Scientist: One glutamate on a loop of the target stands out: it puts a negative charge at the binding site, and the starting binder brings both a positive and a negative side chain close to it. The target is a BLUF domain-containing protein from Planctomycetia, and BLUF domains are known as flavin-binding sensors of blue light. The binder is a nanobody. Here are both chains.

Target sequence: MYQRILYTSRATNQISLRNVYDIIHTAHSHNNTLGITGALLFMDGYFIQMLEGLPIAVQTRFARIQRDRRHYDINVRIDEQTTSLAFPLEFMALRAGAEIDPDVLREHRYEPGLPADRYDGEQIKSFMMSCFAEPVLA

Starting binder sequence: QVKLEESGGGLVQAGGSLRLSCAASGRTLSINEMGWFRQTPGKERELVAAISMFEGRTHYADSVKGRFTISRDNAKSTVYLQMNSLKPEDTAVYYCAAKDILTGETYWGPGTQVTVSS

This is the structural model for those sequences.
């Protein structure tokens, strides 16, 4: 039984795509050690992240994420138990807005920040999975 | 600016094997995925295999799954395509491609011919 947390947050104004890349590159080995899988989107100044793994590991990692001063307005959109993983082979896949297929954005009626009054957690999960459905080269 | 250099193409009999190499040079730190496409005359390029330079996750076209293996050497900024159990329908020009996460641009190699004779 795994836990899945999906959250959105707003990056501080000092964050660039290079900074995000460096953060995820550093975190990759840590997630590998803890058995945490997932994906991160960085789009329009927002983070959208899914974390999956054993409950203790996910809760420990999310507590650190919540204290990270490089983002704010953290909004948990999914917090659930699951027997299947959405990103089973990814210790933290990463895509930025420039890498997202415009058809996926249109199909999901994407709005920056995925406002909670317009999107429920399952809609955001579906959007994320579509963003990563094909390799970026496809 | 990223430059891709392919090698390893050639003529091989059906059932044989070839190993393609693609070395990336230049500003390669932001290349997050590399892969191989192929193209036959009169058809669109198709993605054959891709590998994440960061996580190592691989993707294969259904037509090559189980026969081709993509791998990487990050120290050399190089990817390899091991092609086993080759069939005449694998005959094509094979192109290396690389995707830059910072700009979203795709870089292409000049292509290498693979010919599989029956």
């Amino acid at each position: 039984m795994y836990q899945r947390i999906l959250y959105t947050s707003r990056a501080t104004n000092q964050i660039s795509l290079r900074n995000v890349y460096d953060i995820i590159h550093t975190a990759h080995s840590h997630n590998n050690t803890l058995g945490i899988t997932g994906a991160l989107l960085f789009m329009d100044g927002y983070f959208i992240q899914m974390l999956e793994g054993l409950p203790i590991a996910v809760q420990t990692r999310f507590a650190r994420i919540q204290r990270d001063r490089r983002h704010y307005d953290i909004n948990v959109r999914i917090d659930e138990q699951t027997t299947s993983l959405a990103f089973p082979l990814e210790f933290m896949a990463l895509r930025a807005g420039a890498e997202i297929d415009p058809d996926v954005l249109r199909e999901h009626r994407y709005e920056p920040g995925l406002p909670a009054d317009r999107y429920d957690g399952e809609q955001i999960k579906s959007f994320m999975m579509s963003c990563f459905a094909e390799p970026v080269l496809a | 600016q990223v430059k891709l250099e392919e090698s390893g193409g050639g003529l091989v009999q059906a059932g044989g094997s070839l190993r393609l190499s693609c070395a990336a040079s230049g500003r390669t730190l932001s290349i997050n995925e590399m892969g191989w496409f192929r193209q036959t005359p009169g058809k669109e390029r198709e993605l054959v295999a891709a590998i994440s330079m960061f996580e190592g996750r691989t993707h294969y076209a259904d037509s090559v799954k189980g026969r081709f293996t993509i791998s990487r050497d990050n120290a050399k900024s190089t990817v390899y395509l091991q092609m086993n159990s080759l069939k005449p329908e694998d005959t094509a020009v094979y192109y290396c491609a690389a995707k830059d996460i910072l700009t979203g641009e795709t870089y292409w190699g000049p292509g290498t011919q693979v010919t599989v004779s029956s």

Colleague: Numbering simply runs along each chain, so it won't match the usual antibody schemes. That glutamate is the target's E90. The binder's R57, in CDR2, forms a salt bridge with it, while E55 sits nearby with the same charge as E90. Elsewhere, the binder's E33 in CDR1 packs against the target's tail, P135, V136 and L137, and its side chain hydrogen-bonds to the backbone of V136 and L137. In CDR3, I101 rests on Y21, L94 and E99 of the target, and L102 on L17. None of this was measured: the structures and the effects of each mutation are a structure prediction model's output.

Scientist: Take the starting design as the template. What do L29N in CDR1 and I101F in CDR3 do together?

Colleague: Predicted binding is improved, and this mutant becomes the template. L29 only grazes the target's R18 and Y21, whereas N29 hydrogen-bonds to R18 through both backbone and side chain. F101 reaches L17 and R18 as well as Y21 and E99, though it gives up L94. A polar side chain beside R18 and a larger nonpolar one at 101 may both help, but the pair can't be separated here.

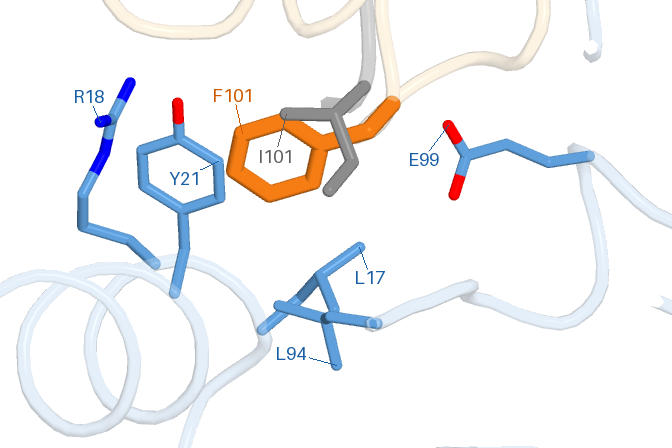
Close-up of I101F, with the old side chain in gray, the new one in orange and the target's L17, R18, Y21, L94 and E99 in blue. Each close-up shows one of several predicted models, with close polar atoms joined by dashes; some don't hold up in repeat predictions, and the text doesn't count them.

Scientist: Next is F54L, in CDR2.

Colleague: Predicted binding is unchanged, so the template stays. F54 lies on the target's I24, H25 and H28; L54 keeps H28, loses the other two and gains L94. Around it, E55 gains contacts with E90 and the backbone of M92, while N32 loses its hydrogen bond to E99. These gains and losses may roughly cancel.

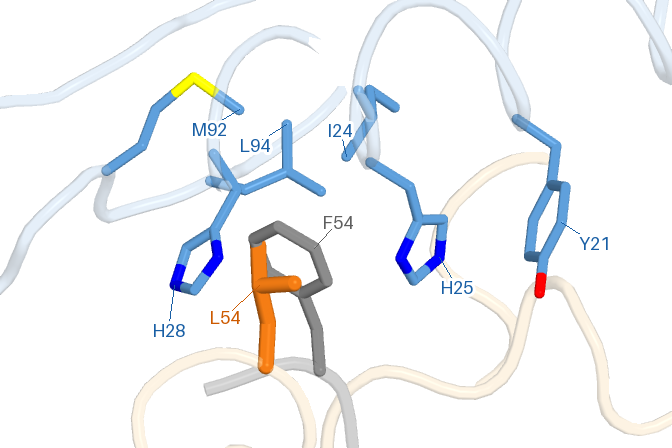
Close-up of F54L, with the target's Y21, I24, H25, H28, M92 and L94.

Scientist: And E33F, in CDR1?

Colleague: This mutant is expected to be a much weaker binder, and the template is kept. The model no longer places the complex with confidence, so there are no new contacts to interpret. What is at stake is clear from the old ones: E33 hydrogen-bonds through its side chain to the backbone of V136 and L137. Phenylalanine's side chain can't make such bonds, which probably matters here.

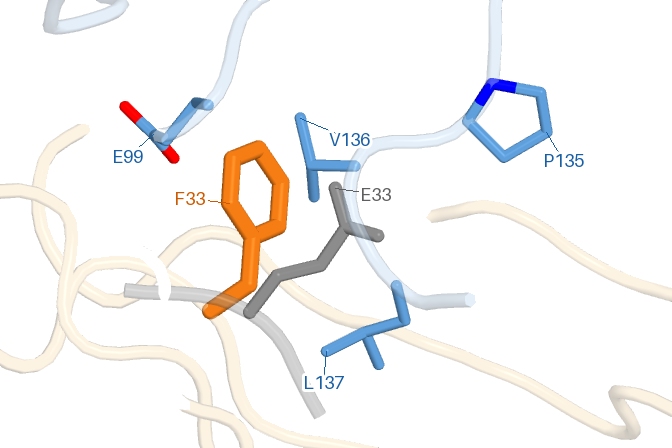
Close-up of E33F, with the target's E99, P135, V136 and L137.

Scientist: What about F101H, back in CDR3?

Colleague: A large drop in predicted binding, so F101 remains. In the template, F101 covers L17, R18, Y21 and E99 of the target. Histidine is also aromatic, but it is smaller and more polar, and probably suits this largely greasy patch less well. The mutant's placement is too uncertain to show where H101 would go.

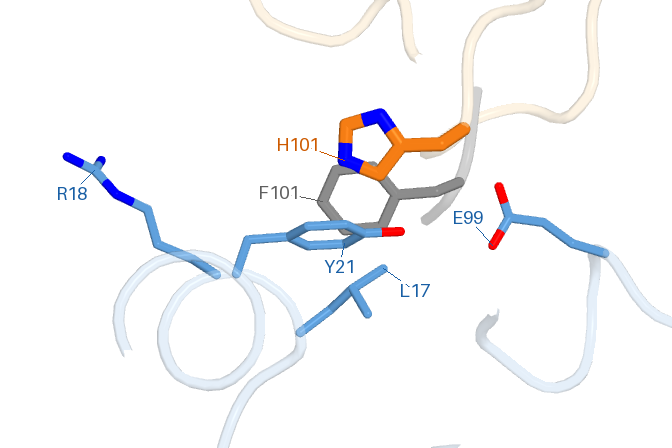
Close-up of F101H, with the target's L17, R18, Y21 and E99.

Scientist: E55D in CDR2 keeps the charge but shortens the side chain. How does it do?

Colleague: It is expected to be a weaker binder, and E55 stays in the template. Both side chains touch the target's H28, and both hold a negative charge near E90, so the mutation does nothing to ease that repulsion. The one contact that disappears belongs to a neighbor, F54, which no longer reaches H28. That may contribute, but it is a thin explanation.

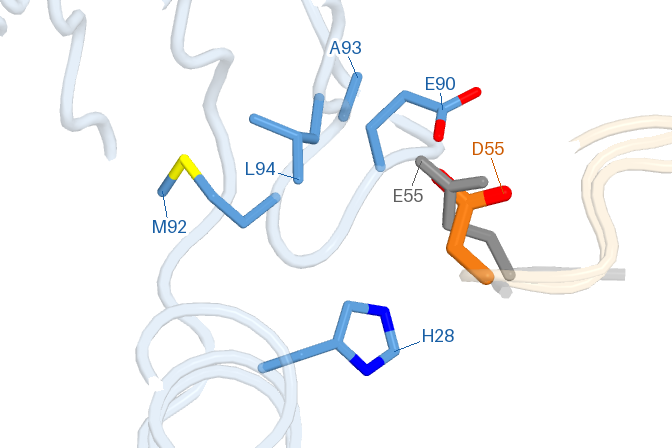
Close-up of E55D, with the target's H28, E90, M92, A93 and L94.

Scientist: Then K99Y, in CDR3.

Colleague: Predicted binding is greatly reduced, and the template doesn't change. K99 packs against the target's V136. Tyrosine is bulkier and lacks lysine's charge, so it may not fit in the same place, but the model gives no reliable arrangement for Y99. The old contact alone doesn't explain so large a loss.

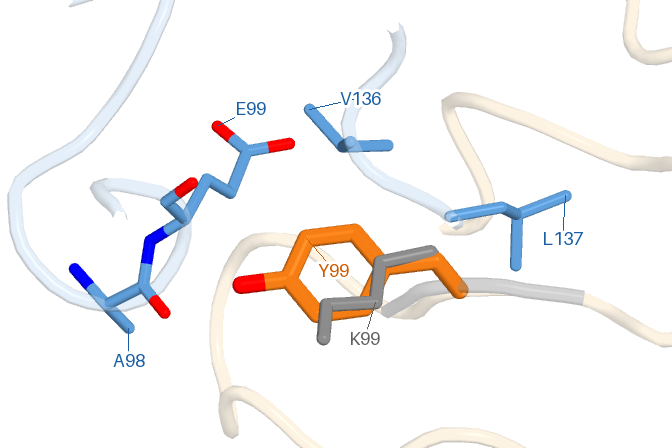
Close-up of K99Y, with the mutant laid onto the earlier design's pose, and the target's A98, E99, V136 and L137.

Scientist: How about T106V, near the end of CDR3?

Colleague: It makes no real difference to predicted binding, so the template carries on as it was. T106 and V106 both do little more than brush the target's L137. The two side chains are similar in size, which fits the flat result. Farther away, F101 picks up L94 and A96, while N29 loses its side-chain hydrogen bond to R18.

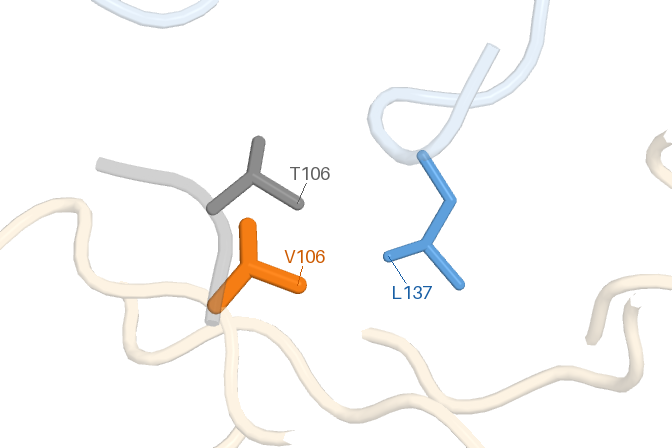
Close-up of T106V, with the target's L137.

Scientist: Now a double mutant: N32I in CDR1 with F101N in CDR3.

Colleague: This one is expected to be a far weaker binder, and neither mutation is kept. N32 hydrogen-bonds to the target's E99, which isoleucine's side chain cannot do. F101 packs on L17, R18, Y21 and E99, and asparagine is smaller and polar. Either loss could hurt, but the two come together and the predicted pose is unreliable, so the blame can't be divided.

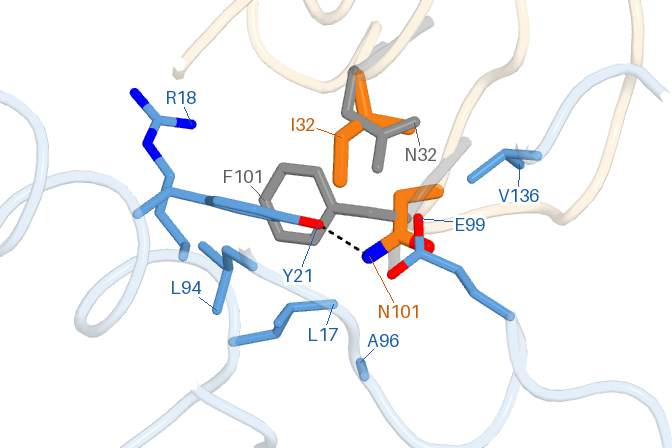
Close-up of F101N and N32I, with the target's L17, R18, Y21, L94, A96, E99 and V136.

Scientist: Another pair: S30T in CDR1 and E55R in CDR2. The second would put a positive charge near E90.

Colleague: Even so, predicted binding falls sharply, and the template is retained. S30 only skims the target's R18, while E55 touches H28 and sits near E90. Opposite charge looks attractive on paper, but arginine is also much larger, and R57 already pairs with E90. With no dependable pose and two mutations at once, the cause stays open.

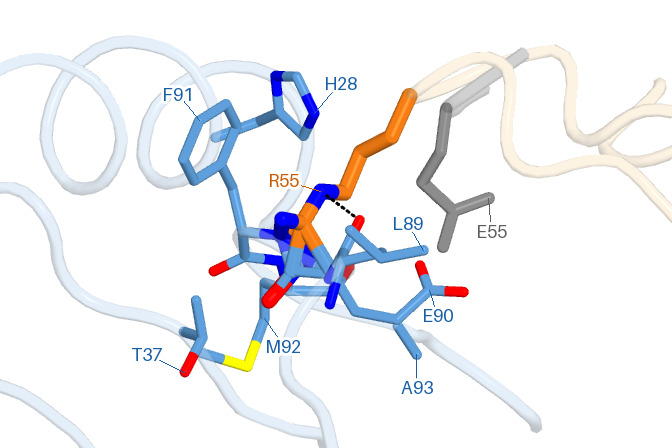
Close-up of E55R, with the target's H28, T37, L89, E90, F91, M92 and A93.

Scientist: And I31F with N32D, side by side in CDR1?

Colleague: Predicted binding is improved, and both mutations enter the template. I31 has no steady contact with the target, while F31 hydrogen-bonds to Y21 through its backbone. D32 looks like a poor trade by itself: it replaces a hydrogen bond to E99 with a like charge nearby. Elsewhere, F101 gains L94, and E55 gains packing on E90 and a side-chain hydrogen bond to the backbone of M92. The new contacts may outweigh the repulsion, but the pair's separate shares are unknown.

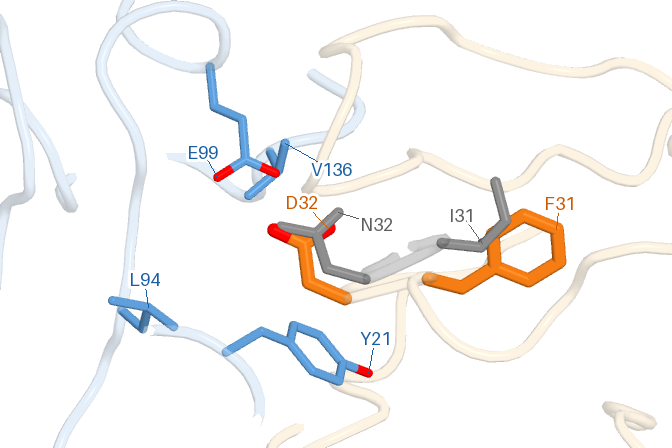
Close-up of N32D and I31F, with the target's Y21, L94, E99 and V136.

Scientist: With that template, what happens with N29F in CDR1 and F101Y in CDR3?

Colleague: The pair is expected to bind much more weakly, so N29 and F101 both stay. N29 hydrogen-bonds to the target's R18 through backbone and side chain, and phenylalanine would lose the side-chain part. F101 now packs on L17, Y21, L94, R95, A96 and E99; tyrosine would bring a polar hydroxyl into that mostly nonpolar contact. Both are plausible problems, but no confident placement exists to tell them apart.

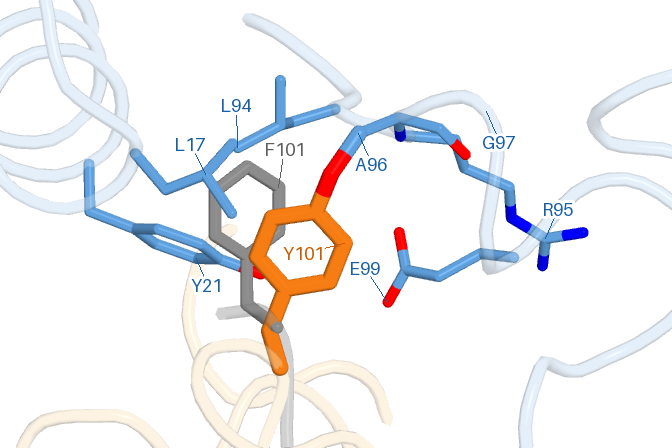
Close-up of F101Y, with the target's L17, Y21, L94, R95, A96, G97 and E99.

Scientist: Two more in CDR3: A98Y and L102I.

Colleague: Predicted binding is reduced, and the template holds. The binder's residue 98 only grazes L137 with either side chain. L102 packs on L17 and R18, whereas I102 packs on L17 and Y21. Nearby, N29 trades its hydrogen bond to R18 for one to Y21, and F31 loses its backbone hydrogen bond to Y21. Leucine's shape may suit the spot at 102 better, but A98Y could share the responsibility.

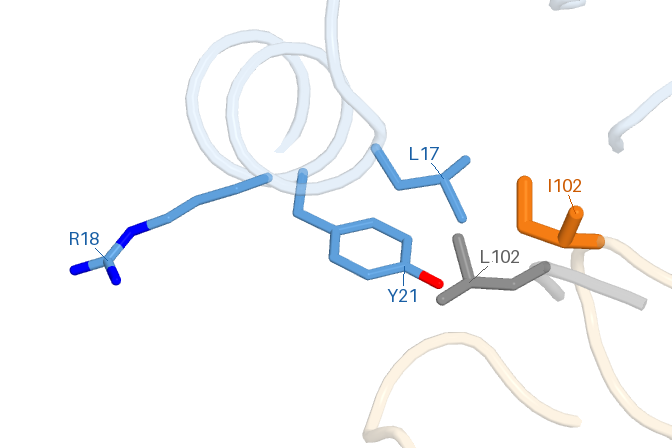
Close-up of L102I, with the target's L17, R18 and Y21.

Scientist: S30G, in CDR1, is a very small change. Does it register?

Colleague: Strongly: predicted binding is greatly reduced, and S30 is kept. Yet S30 only skims the target's R18 and Y21, so its contacts don't account for the size of the effect. Glycine makes a chain more flexible, which might unsettle CDR1, but with no trustworthy pose that remains a guess.

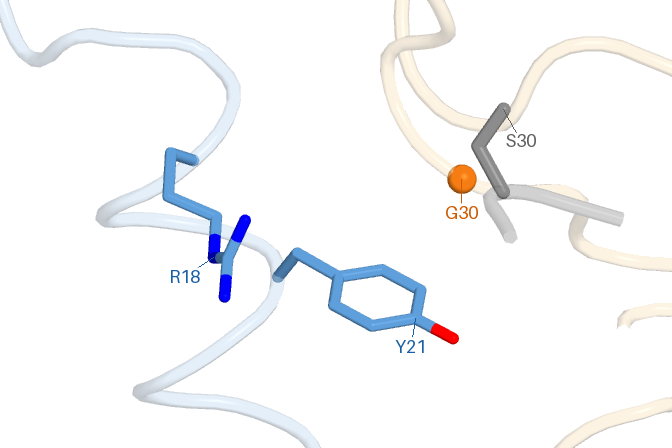
Close-up of S30G, with the target's R18 and Y21.

Scientist: What does F101L do, this time without a partner?

Colleague: It is expected to be a weaker binder, so the template keeps F101. Leucine still touches the target's Y21 and E99 but loses L17, L94, R95 and A96. It is nonpolar like phenylalanine, only smaller and not aromatic, so size probably counts here as well as greasiness.

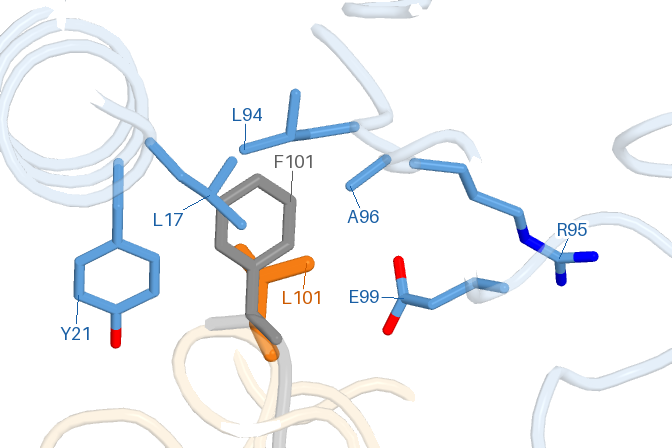
Close-up of F101L, with the target's L17, Y21, L94, R95, A96 and E99.

Scientist: E55G removes a whole side chain from CDR2. What follows?

Colleague: Predicted binding is improved, and G55 joins the template. E55 packs on the target's E90 and F91 and hydrogen-bonds to the backbone of F91 and M92; G55 merely brushes H28, L89 and E90. So real contacts are given up, but a negative charge beside E90 goes too, and that relief may be worth more. It also fits E55D, which kept the charge and gained nothing. Next door, F54 gains a backbone hydrogen bond to H28.

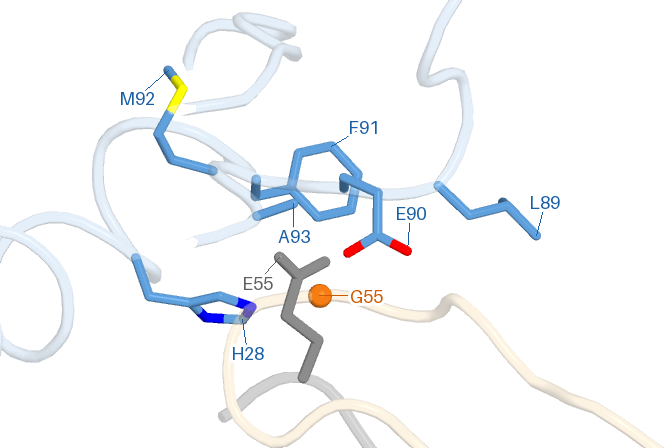
Close-up of E55G, with the target's H28, L89, E90, F91, M92 and A93.

Scientist: And G55F, at the same position?

Colleague: A steep loss in predicted binding, so glycine stays. F55 does find contacts, packing on the target's I24 and H28. But F54 loses its packing on I24 and its backbone hydrogen bond to H28, and F31 loses its own to Y21. The large side chain probably crowds its neighbors, so an uncharged residue isn't enough here; it seems to need to be small too.

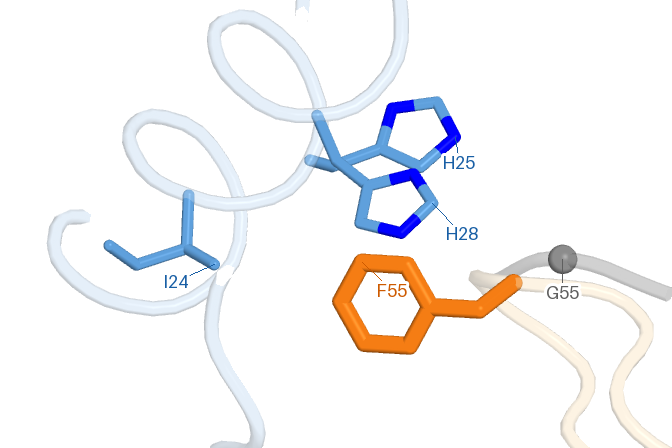
Close-up of G55F, with the old binder laid onto the new pose, and the target's I24, H25 and H28.

Scientist: Try F54L again, now that the template has G55.

Colleague: This time predicted binding is improved, and L54 is carried forward. F54 packs on the target's Y21, I24, H25 and L94, with a backbone hydrogen bond to H28. L54 packs on I24, H25, H28 and A93, without that bond. The contact list doesn't show why this is better. The same mutation was neutral before F31, D32 and G55 were in place, so its surroundings seem to matter; the smaller side chain may settle better in the new ones.

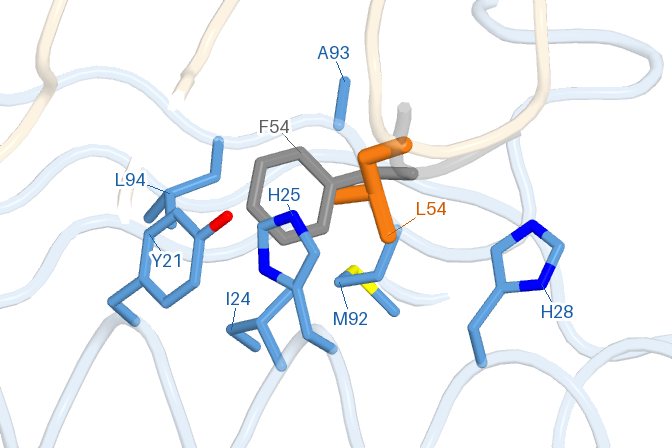
Close-up of F54L in the later template, with the target's Y21, I24, H25, H28, M92, A93 and L94.

Scientist: Which design is the best overall, and how far is it from the start?

Colleague: The last mutant, carrying L29N, I31F, N32D, F54L, E55G and I101F. Its predicted binding is far better than the starting design's, and the model is confident of the interface.

Final binder sequence: QVKLEESGGGLVQAGGSLRLSCAASGRTNSFDEMGWFRQTPGKERELVAAISMLGGRTHYADSVKGRFTISRDNAKSTVYLQMNSLKPEDTAVYYCAAKDFLTGETYWGPGTQVTVSS

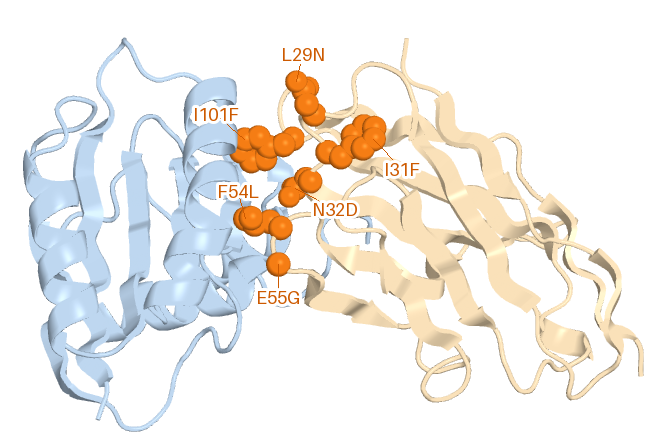
The whole final complex, with the target in pale blue, the binder in pale orange and the side chains that differ from the start as orange spheres.

Scientist: So what does this target want from a binder?

Colleague: The predictions favor a large, nonpolar aromatic at 101, against L17, Y21, L94 and A96 of the target. Leucine and histidine each do worse there alone; asparagine and tyrosine fail too, but only alongside other mutations. At 102, leucine is the safer choice, though isoleucine was tried only with A98Y.

For the target's tail, keep E33, whose side chain can hydrogen-bond to the backbone of V136 and L137, and K99, which packs on V136. Replacing either with an aromatic is predicted to be costly. T106 at the edge tolerates valine.

Near E90, keep R57 for its salt bridge, although no mutant tests it. Position 55 favors something small and uncharged: aspartate and phenylalanine do worse, and arginine fails in company with S30T. Beside it, 54 wants a nonpolar side chain for I24 and H25, with leucine preferred once G55 is present.

In CDR1, polar N29 suits R18, though it arrived with I101F. F31 and D32 work as a pair, with D32's closeness to E99 a possible weak point. Leave S30 alone: glycine there is predicted to be very damaging, for reasons the contacts don't reveal.